The site on the sulfur carrier protein FdhD of Brucella abortus biovar 1 posed a problem of mixed chemistry. Its strands and loops placed hydrophobic side chains beside hydroxyls, carboxylates and backbone groups, so a helical minibinder of 73 residues had to meet nonpolar and polar surface at once. Every structure and outcome described here was computed, and none was measured in an assay.

Target sequence: MTNQKISRDVHHLAHRMSGFQESSRIVPEEAPIAMSYNGTTQAVMMATPGDLEDFAIGFSLTENIVTRIEEIEALDIVAFESGIDIQMKLAKQPEQRLSARRRFMAGPVGCGLCGIDSIEQALRPLHPLEECSTTFTTRDIAAAVASLGAAQALNAKTHATHGAGFFRPGEGLFAVREDIGRHNALDKLIGAVAREGLLAEEGIVAITSRVSVEMVQKAVMLGVPVLAAISAPTALAIRTAEAANLTLVALVRDEEFDIYTHCGRIIES

Starting binder sequence: GAAEREARGQRILASDKNAAYLFVANDPNPAHHEAAFELLKQRAEALERQGKISKAQRKIIVEELRKILLLGQ

The binder approached the site with its first two helices. Each mutant was made from the best design so far and compared with it.

## Phenylalanine in place of Tyr21

Tyr21, on the binder's first helix, had no consistent contact with the target, and phenylalanine removed only its hydroxyl. The mutant was strongly disfavored by the calculation and could not be placed reliably on FdhD. The contacts did not explain this sensitivity.

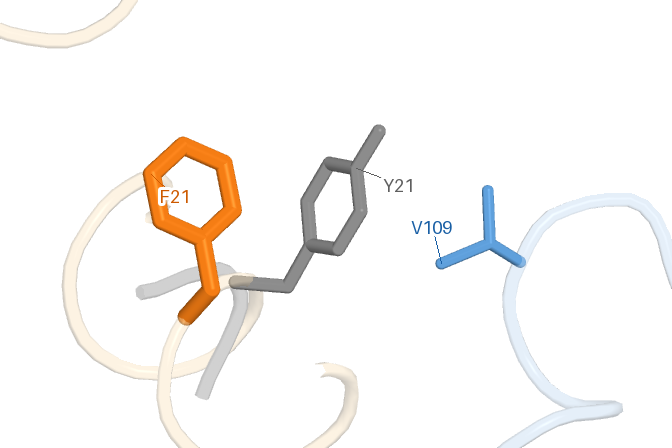
Phenylalanine (orange) in place of binder Tyr21 (gray), overlaid on the earlier pose with target Val109 (blue). Here and below, any dashes link polar atoms that lie close in one sampled model; the discussion ignores those that don't recur across predictions.

## Glutamate in place of Ala35

Ala35, on the binder's second helix, rested against target Pro32. With glutamate in its place, predicted affinity fell sharply, and no dependable binding mode emerged. A longer, charged side chain probably fitted poorly where a methyl group had met the nonpolar proline ring.

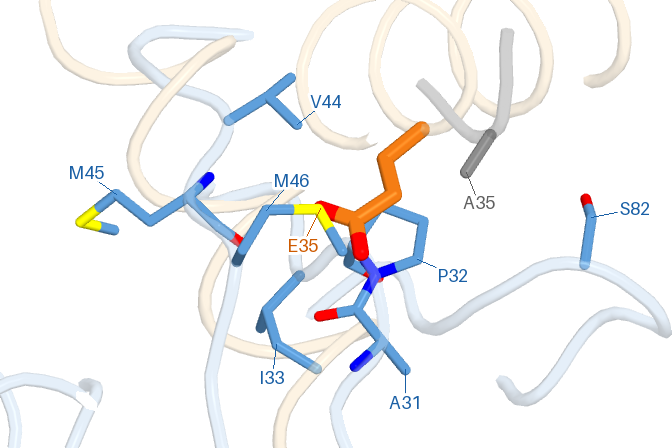
Glutamate in place of Ala35, overlaid on the earlier pose near target Pro32, Ile33, Val44 and Met46.

## Tyrosine in place of Arg11, phenylalanine in place of Asn18

Two aromatic residues entered the binder's first helix: tyrosine in place of Arg11, which grazed target Thr40, and phenylalanine in place of Asn18, which grazed target Met105. The pair was predicted to be highly deleterious. The binder's position became uncertain, and neither replacement could be blamed individually.

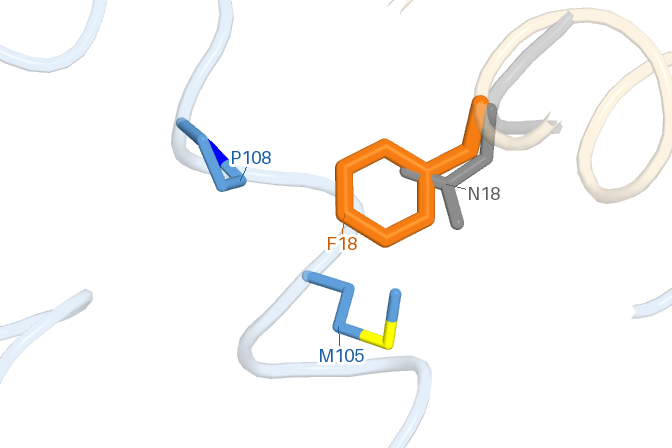
Phenylalanine in place of Asn18, overlaid on the earlier pose with target Met105 and Pro108.

## Threonine in place of Leu39

Binder Leu39 lay among target Pro32, Phe80, Gly83 and Ile84. With threonine in its place, the modelled interface deteriorated severely, leaving no reliable arrangement of the two chains. The shorter, more polar side chain presumably could not fill this largely hydrophobic patch.

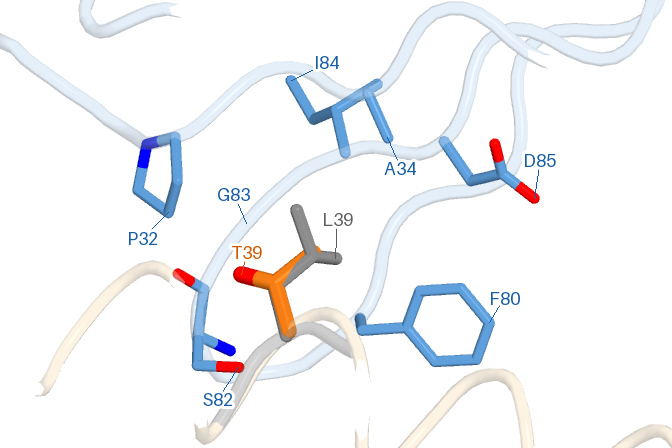
Threonine in place of Leu39, overlaid on the earlier pose near target Pro32, Phe80, Gly83 and Ile84.

## Leucine in place of Gln42

Binder Gln42 leaned on target Phe80 and hydrogen-bonded to the adjoining loop, through the backbone of Glu81 and Ser82 and the Ser82 side chain. Leucine in its place was predicted to be very harmful, and no credible complex resulted. Its side chain cannot form hydrogen bonds, which suggested that the loop needed a polar partner.

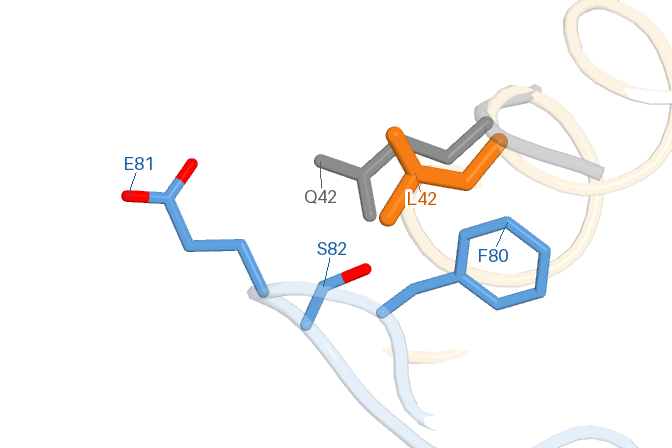
Leucine in place of Gln42, overlaid on the earlier pose with target Phe80, Glu81 and Ser82.

## Glutamate in place of Gln42

Glutamate in place of binder Gln42 set a charged side chain of similar shape against target Phe80, Glu81 and Ser82. Predicted affinity rose, and this mutant succeeded the starting binder as the best design so far. Glu42 kept the hydrogen bonds and extended its packing to target Glu81 and Ser82. A carboxylate may have accepted bonds from the loop's backbone amides and hydroxyl well enough to outweigh the nearby negative charge of Glu81.

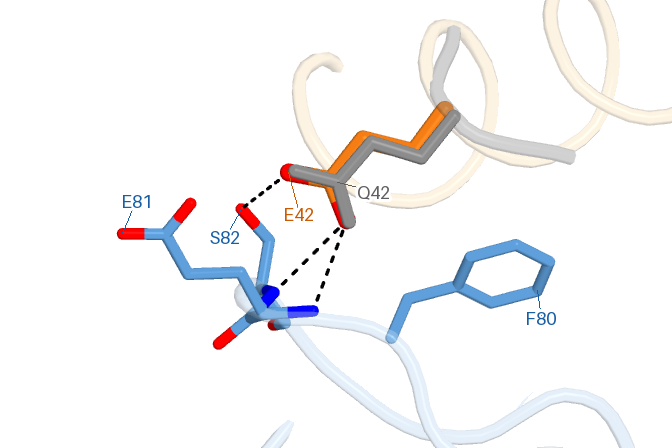
Glutamate in place of Gln42, with target Phe80, Glu81 and Ser82.

## Glutamate in place of Arg43

Binder Arg43 lay against target Phe80 and Asp85, formed a salt bridge with the latter, and hydrogen-bonded to Ser36, Thr41 and the Gly39 backbone. Glutamate in its place was heavily disfavored by the calculation. No trustworthy pose was found, plausibly because the new carboxylate repelled target Asp85.

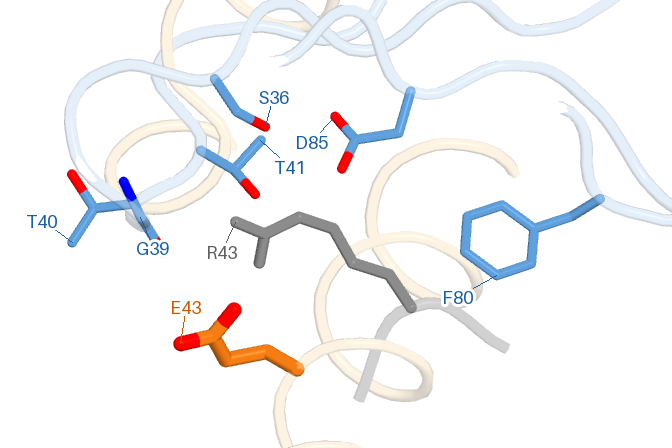
Glutamate in place of Arg43, overlaid on the earlier pose near target Ser36, Thr41, Phe80 and Asp85.

## Histidine in place of Asp16, isoleucine in place of Arg43

This mutant carried histidine in place of Asp16, which hydrogen-bonded to target Thr41, and isoleucine in place of Arg43, the salt-bridge partner of target Asp85. The modelled interface improved, and both replacements joined Glu42 in the best design so far.

His16 packed against target Thr41 and bonded to its backbone and side chain. Ile43 gave up the arginine's polar interactions but still touched target Phe80 and Asp85. Binder Ala19 and Leu40 gained contacts with target Ala43 and Thr41, respectively. The helices may have settled more closely on the strands, although this mutant alone could not show which replacement was responsible.

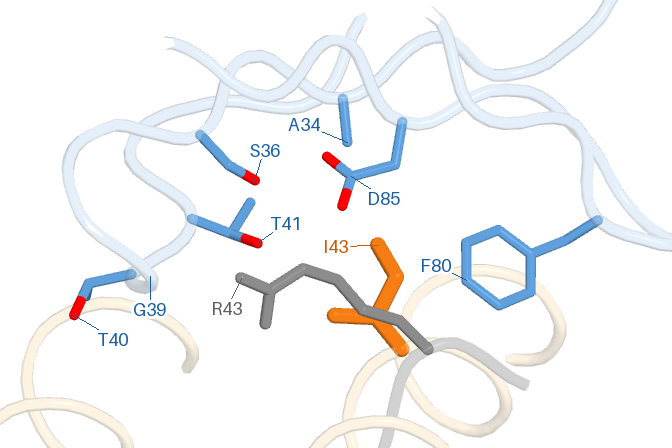
Isoleucine in place of Arg43, near target Ser36, Thr41, Phe80 and Asp85.

## Threonine in place of His16, leucine in place of Ala44

Threonine in place of binder His16, the partner of target Thr41, was combined with leucine in place of binder Ala44, which had no persistent target contact. The pair was predicted to be neutral and was not retained. Thr16 only brushed Thr41, Leu44 found no steady partner, and binder Leu39 gained contact with target Ser82. The histidine's hydrogen bonds appeared dispensable, unless the two effects had cancelled.

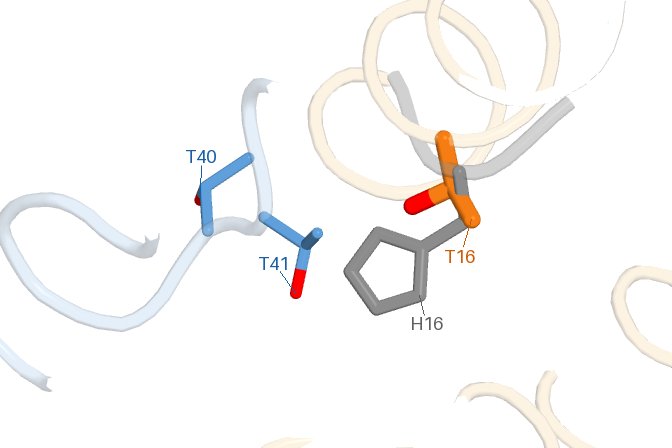
Threonine in place of His16, with target Thr40 and Thr41.

## Arginine in place of Ala19

Binder Ala19 sat against target Ala43. With arginine in its place, predicted affinity fell steeply. The binder shifted, Arg19 made no lasting contact, and His16 lost its hold on target Thr41, while binder Tyr21 reached target Gln42 and Arg101. The close approach of helix to strand probably left no room for a long, charged side chain.

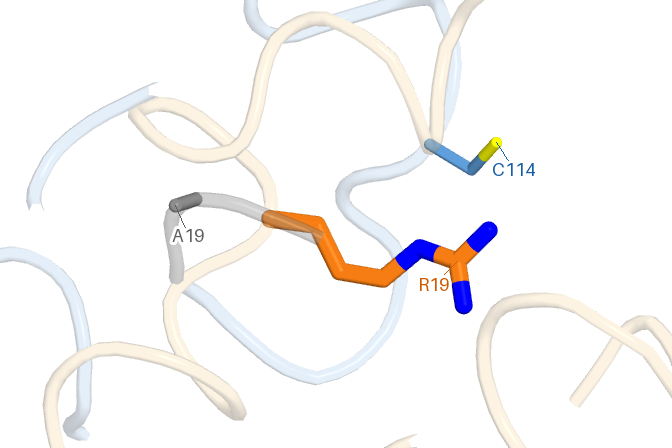
Arginine in place of Ala19, with the earlier binder overlaid on the new pose and target Cys114 drawn.

## Serine in place of Glu38, tryptophan in place of Ile43

The binder's second helix received serine in place of Glu38, which skimmed target Ser82, and tryptophan in place of Ile43, which touched target Phe80 and Asp85. The modelled interface deteriorated greatly.

Ser38 remained marginal, whereas Trp43 kept the isoleucine's partners, reached target Gly39 and hydrogen-bonded to Asp85. However, binder His16 lost its bond to the target Thr41 backbone, and binder Ala19 and Leu39 parted from target Ala43 and Ile33, respectively. The bulky indole may have wedged the surfaces apart, though its effect was not separated from that of Ser38.

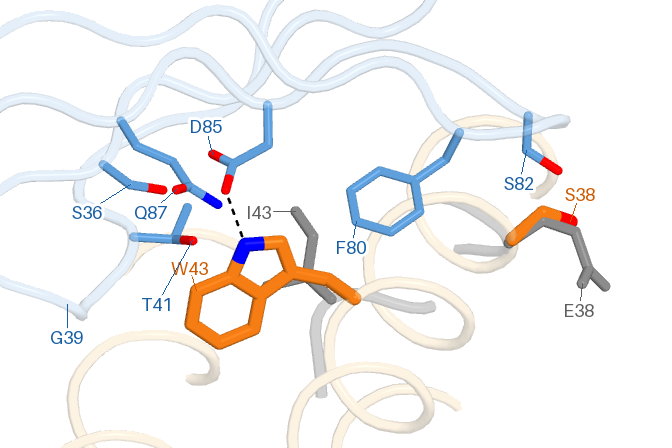
Tryptophan in place of Ile43 and serine in place of Glu38, near target Gly39, Phe80, Ser82 and Asp85.

## Alanine in place of His16, glutamate in place of Lys55

Alanine in place of binder His16 removed the ring that engaged target Thr41, while glutamate in place of Lys55 reversed a third-helix charge with no regular target contact. The combination was predicted to be harmless but was not kept. Ala16 scarcely reached Thr41 and Glu55 stayed out of the interface, again suggesting that position 16 contributed little.

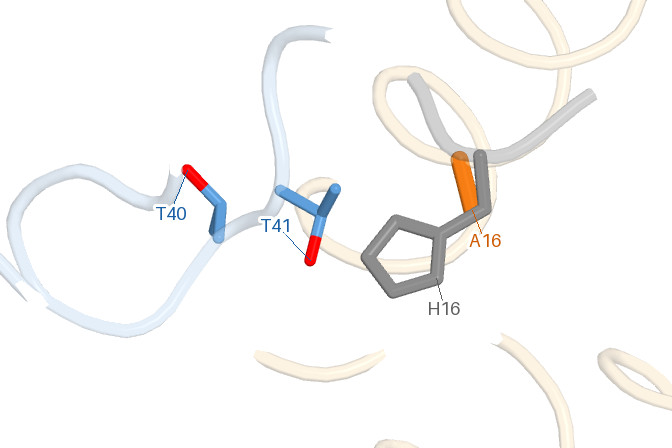
Alanine in place of His16, with target Thr40 and Thr41.

## Tryptophan in place of Phe23

Binder Phe23 covered a hydrophobic stretch of target strand formed by Val44, Met45 and Met46. Tryptophan in its place was predicted to be strongly deleterious. Trp23 touched the same residues, but binder His32 no longer packed against target Glu30. The larger ring may have disturbed the neighbouring fit, although this modest change hardly explained so large a penalty.

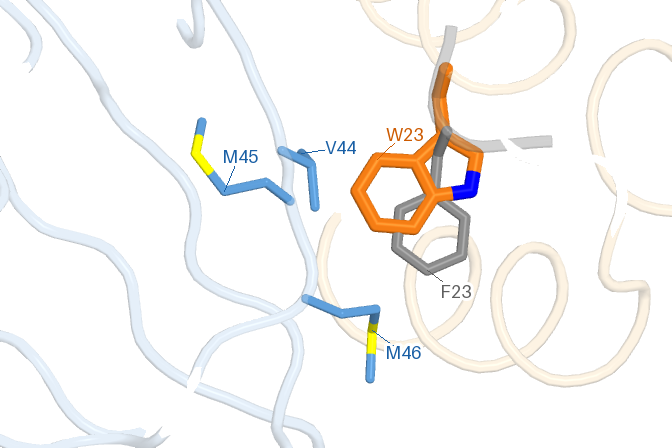
Tryptophan in place of Phe23, with target Val44, Met45 and Met46.

## Glutamine in place of Ser15

In the best design so far, Ser15 hydrogen-bonded to the backbone of target Thr41. Glutamine in its place left predicted affinity about the same and was not adopted. Gln15 lay against target Thr40 and Arg102 and bonded to target Gln42, while binder Ala19 lost contact with target Ala43. The gains and losses apparently balanced.

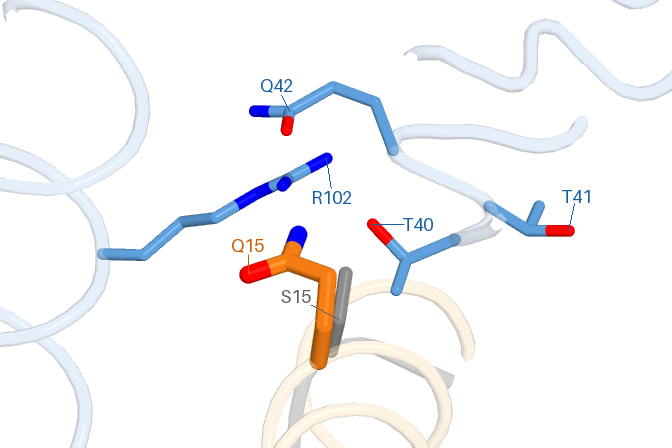
Glutamine in place of Ser15, with target Thr40, Thr41, Gln42 and Arg102.

## Aspartate in place of Asn18

Binder Asn18 now rested on target Met105. Aspartate in its place was neither favored nor disfavored by the calculation, so asparagine stayed. Asp18 had no stable target contact, and the charge of binder Glu42 no longer lay close to that of target Glu81. Either the methionine contact mattered little or reduced repulsion may have offset its loss.

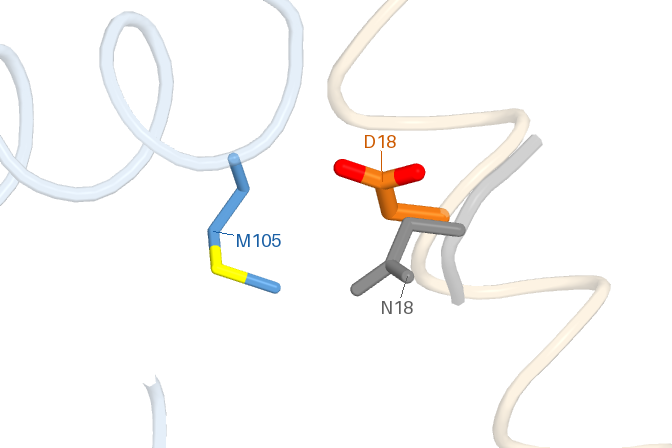
Aspartate in place of Asn18, with target Met105.

## Aspartate in place of His16

Aspartate in place of binder His16 restored the starting residue opposite target Thr41. The reversal was predicted to be neutral, and histidine was kept. Asp16 made only glancing contact with Thr41, and binder Ala19 left target Ala43. Because this mutant retained Ile43 without His16, it pointed to isoleucine as the main source of their earlier joint gain.

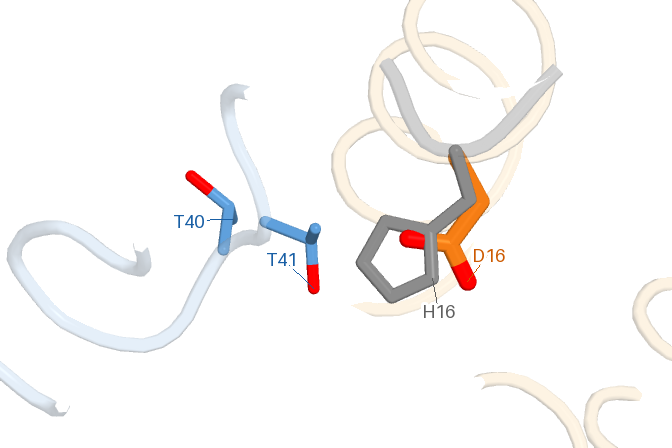
Aspartate in place of His16, with target Thr40 and Thr41.

## Arginine in place of Glu38, aspartate in place of Glu42

Arginine in place of binder Glu38, at the fringe of target Ser82, accompanied aspartate in place of binder Glu42, which engaged target Phe80, Glu81 and Ser82. Predicted affinity hardly moved, and neither replacement was carried forward.

Arg38 remained peripheral. Asp42 kept the contact with Phe80 and the bond to the Ser82 side chain, but lost the backbone bonds along with the close approach to the charge of Glu81. Binder Leu39 gained contact with target Ala34. Less repulsion may have compensated for weaker hydrogen bonding, although the two replacements were not tested separately.

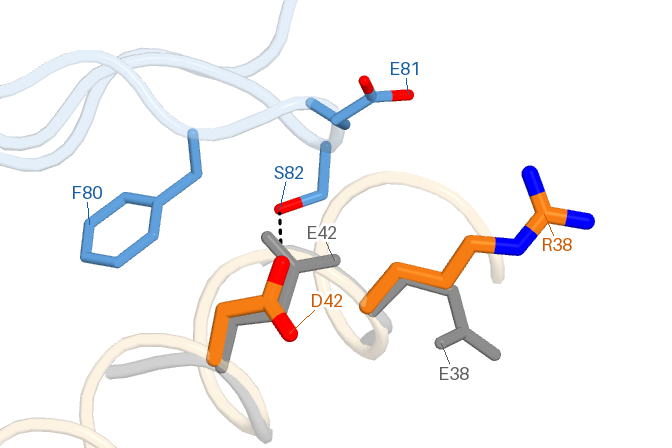
Aspartate in place of Glu42 and arginine in place of Glu38, with target Phe80, Glu81 and Ser82.

## The resulting design

The best design overall carried histidine in place of Asp16, glutamate in place of Gln42 and isoleucine in place of Arg43. It was strongly favored over the starting binder by the calculation, and its interface was modelled with confidence.

Final binder sequence: GAAEREARGQRILASHKNAAYLFVANDPNPAHHEAAFELLKEIAEALERQGKISKAQRKIIVEELRKILLLGQ

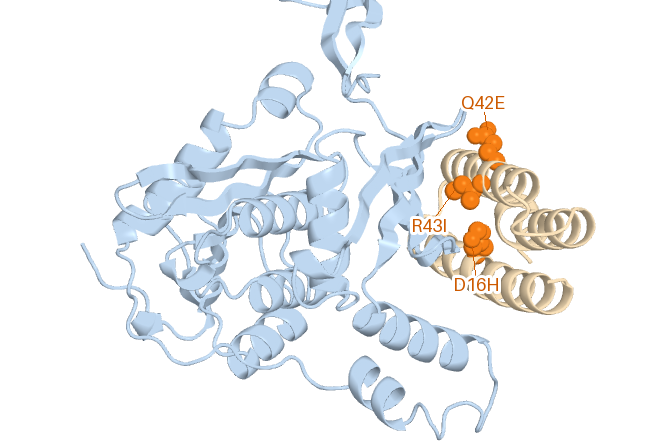
The final complex, with the target pale blue, the binder pale orange and the side chains that differ from the start as orange spheres.

The predictions favored a closely fitted hydrophobic centre: binder Phe23 on target Val44 to Met46, Leu39 among target Pro32, Phe80 and Ile84, and a medium-sized nonpolar residue, Ile43, against target Phe80 and Asp85. They also favored small side chains at binder positions 19 and 35, and a hydrogen-bond acceptor, preferably a carboxylate, at position 42 beside the target's Ser82 loop. Binder His32, Leu40 and Ala46 added contacts but were never varied, while positions 15, 16 and 18 tolerated some change.

The calculation argued against long, charged residues at binder positions 19 and 35, threonine at 39, leucine at 42, glutamate at 43 and, for reasons unexplained, loss of the Tyr21 hydroxyl. Tryptophan was disfavored at 23, and at 43 in combination with Ser38. Overall, predicted affinity seemed to depend more on side chains of suitable size and polarity than on the accumulation of contacts.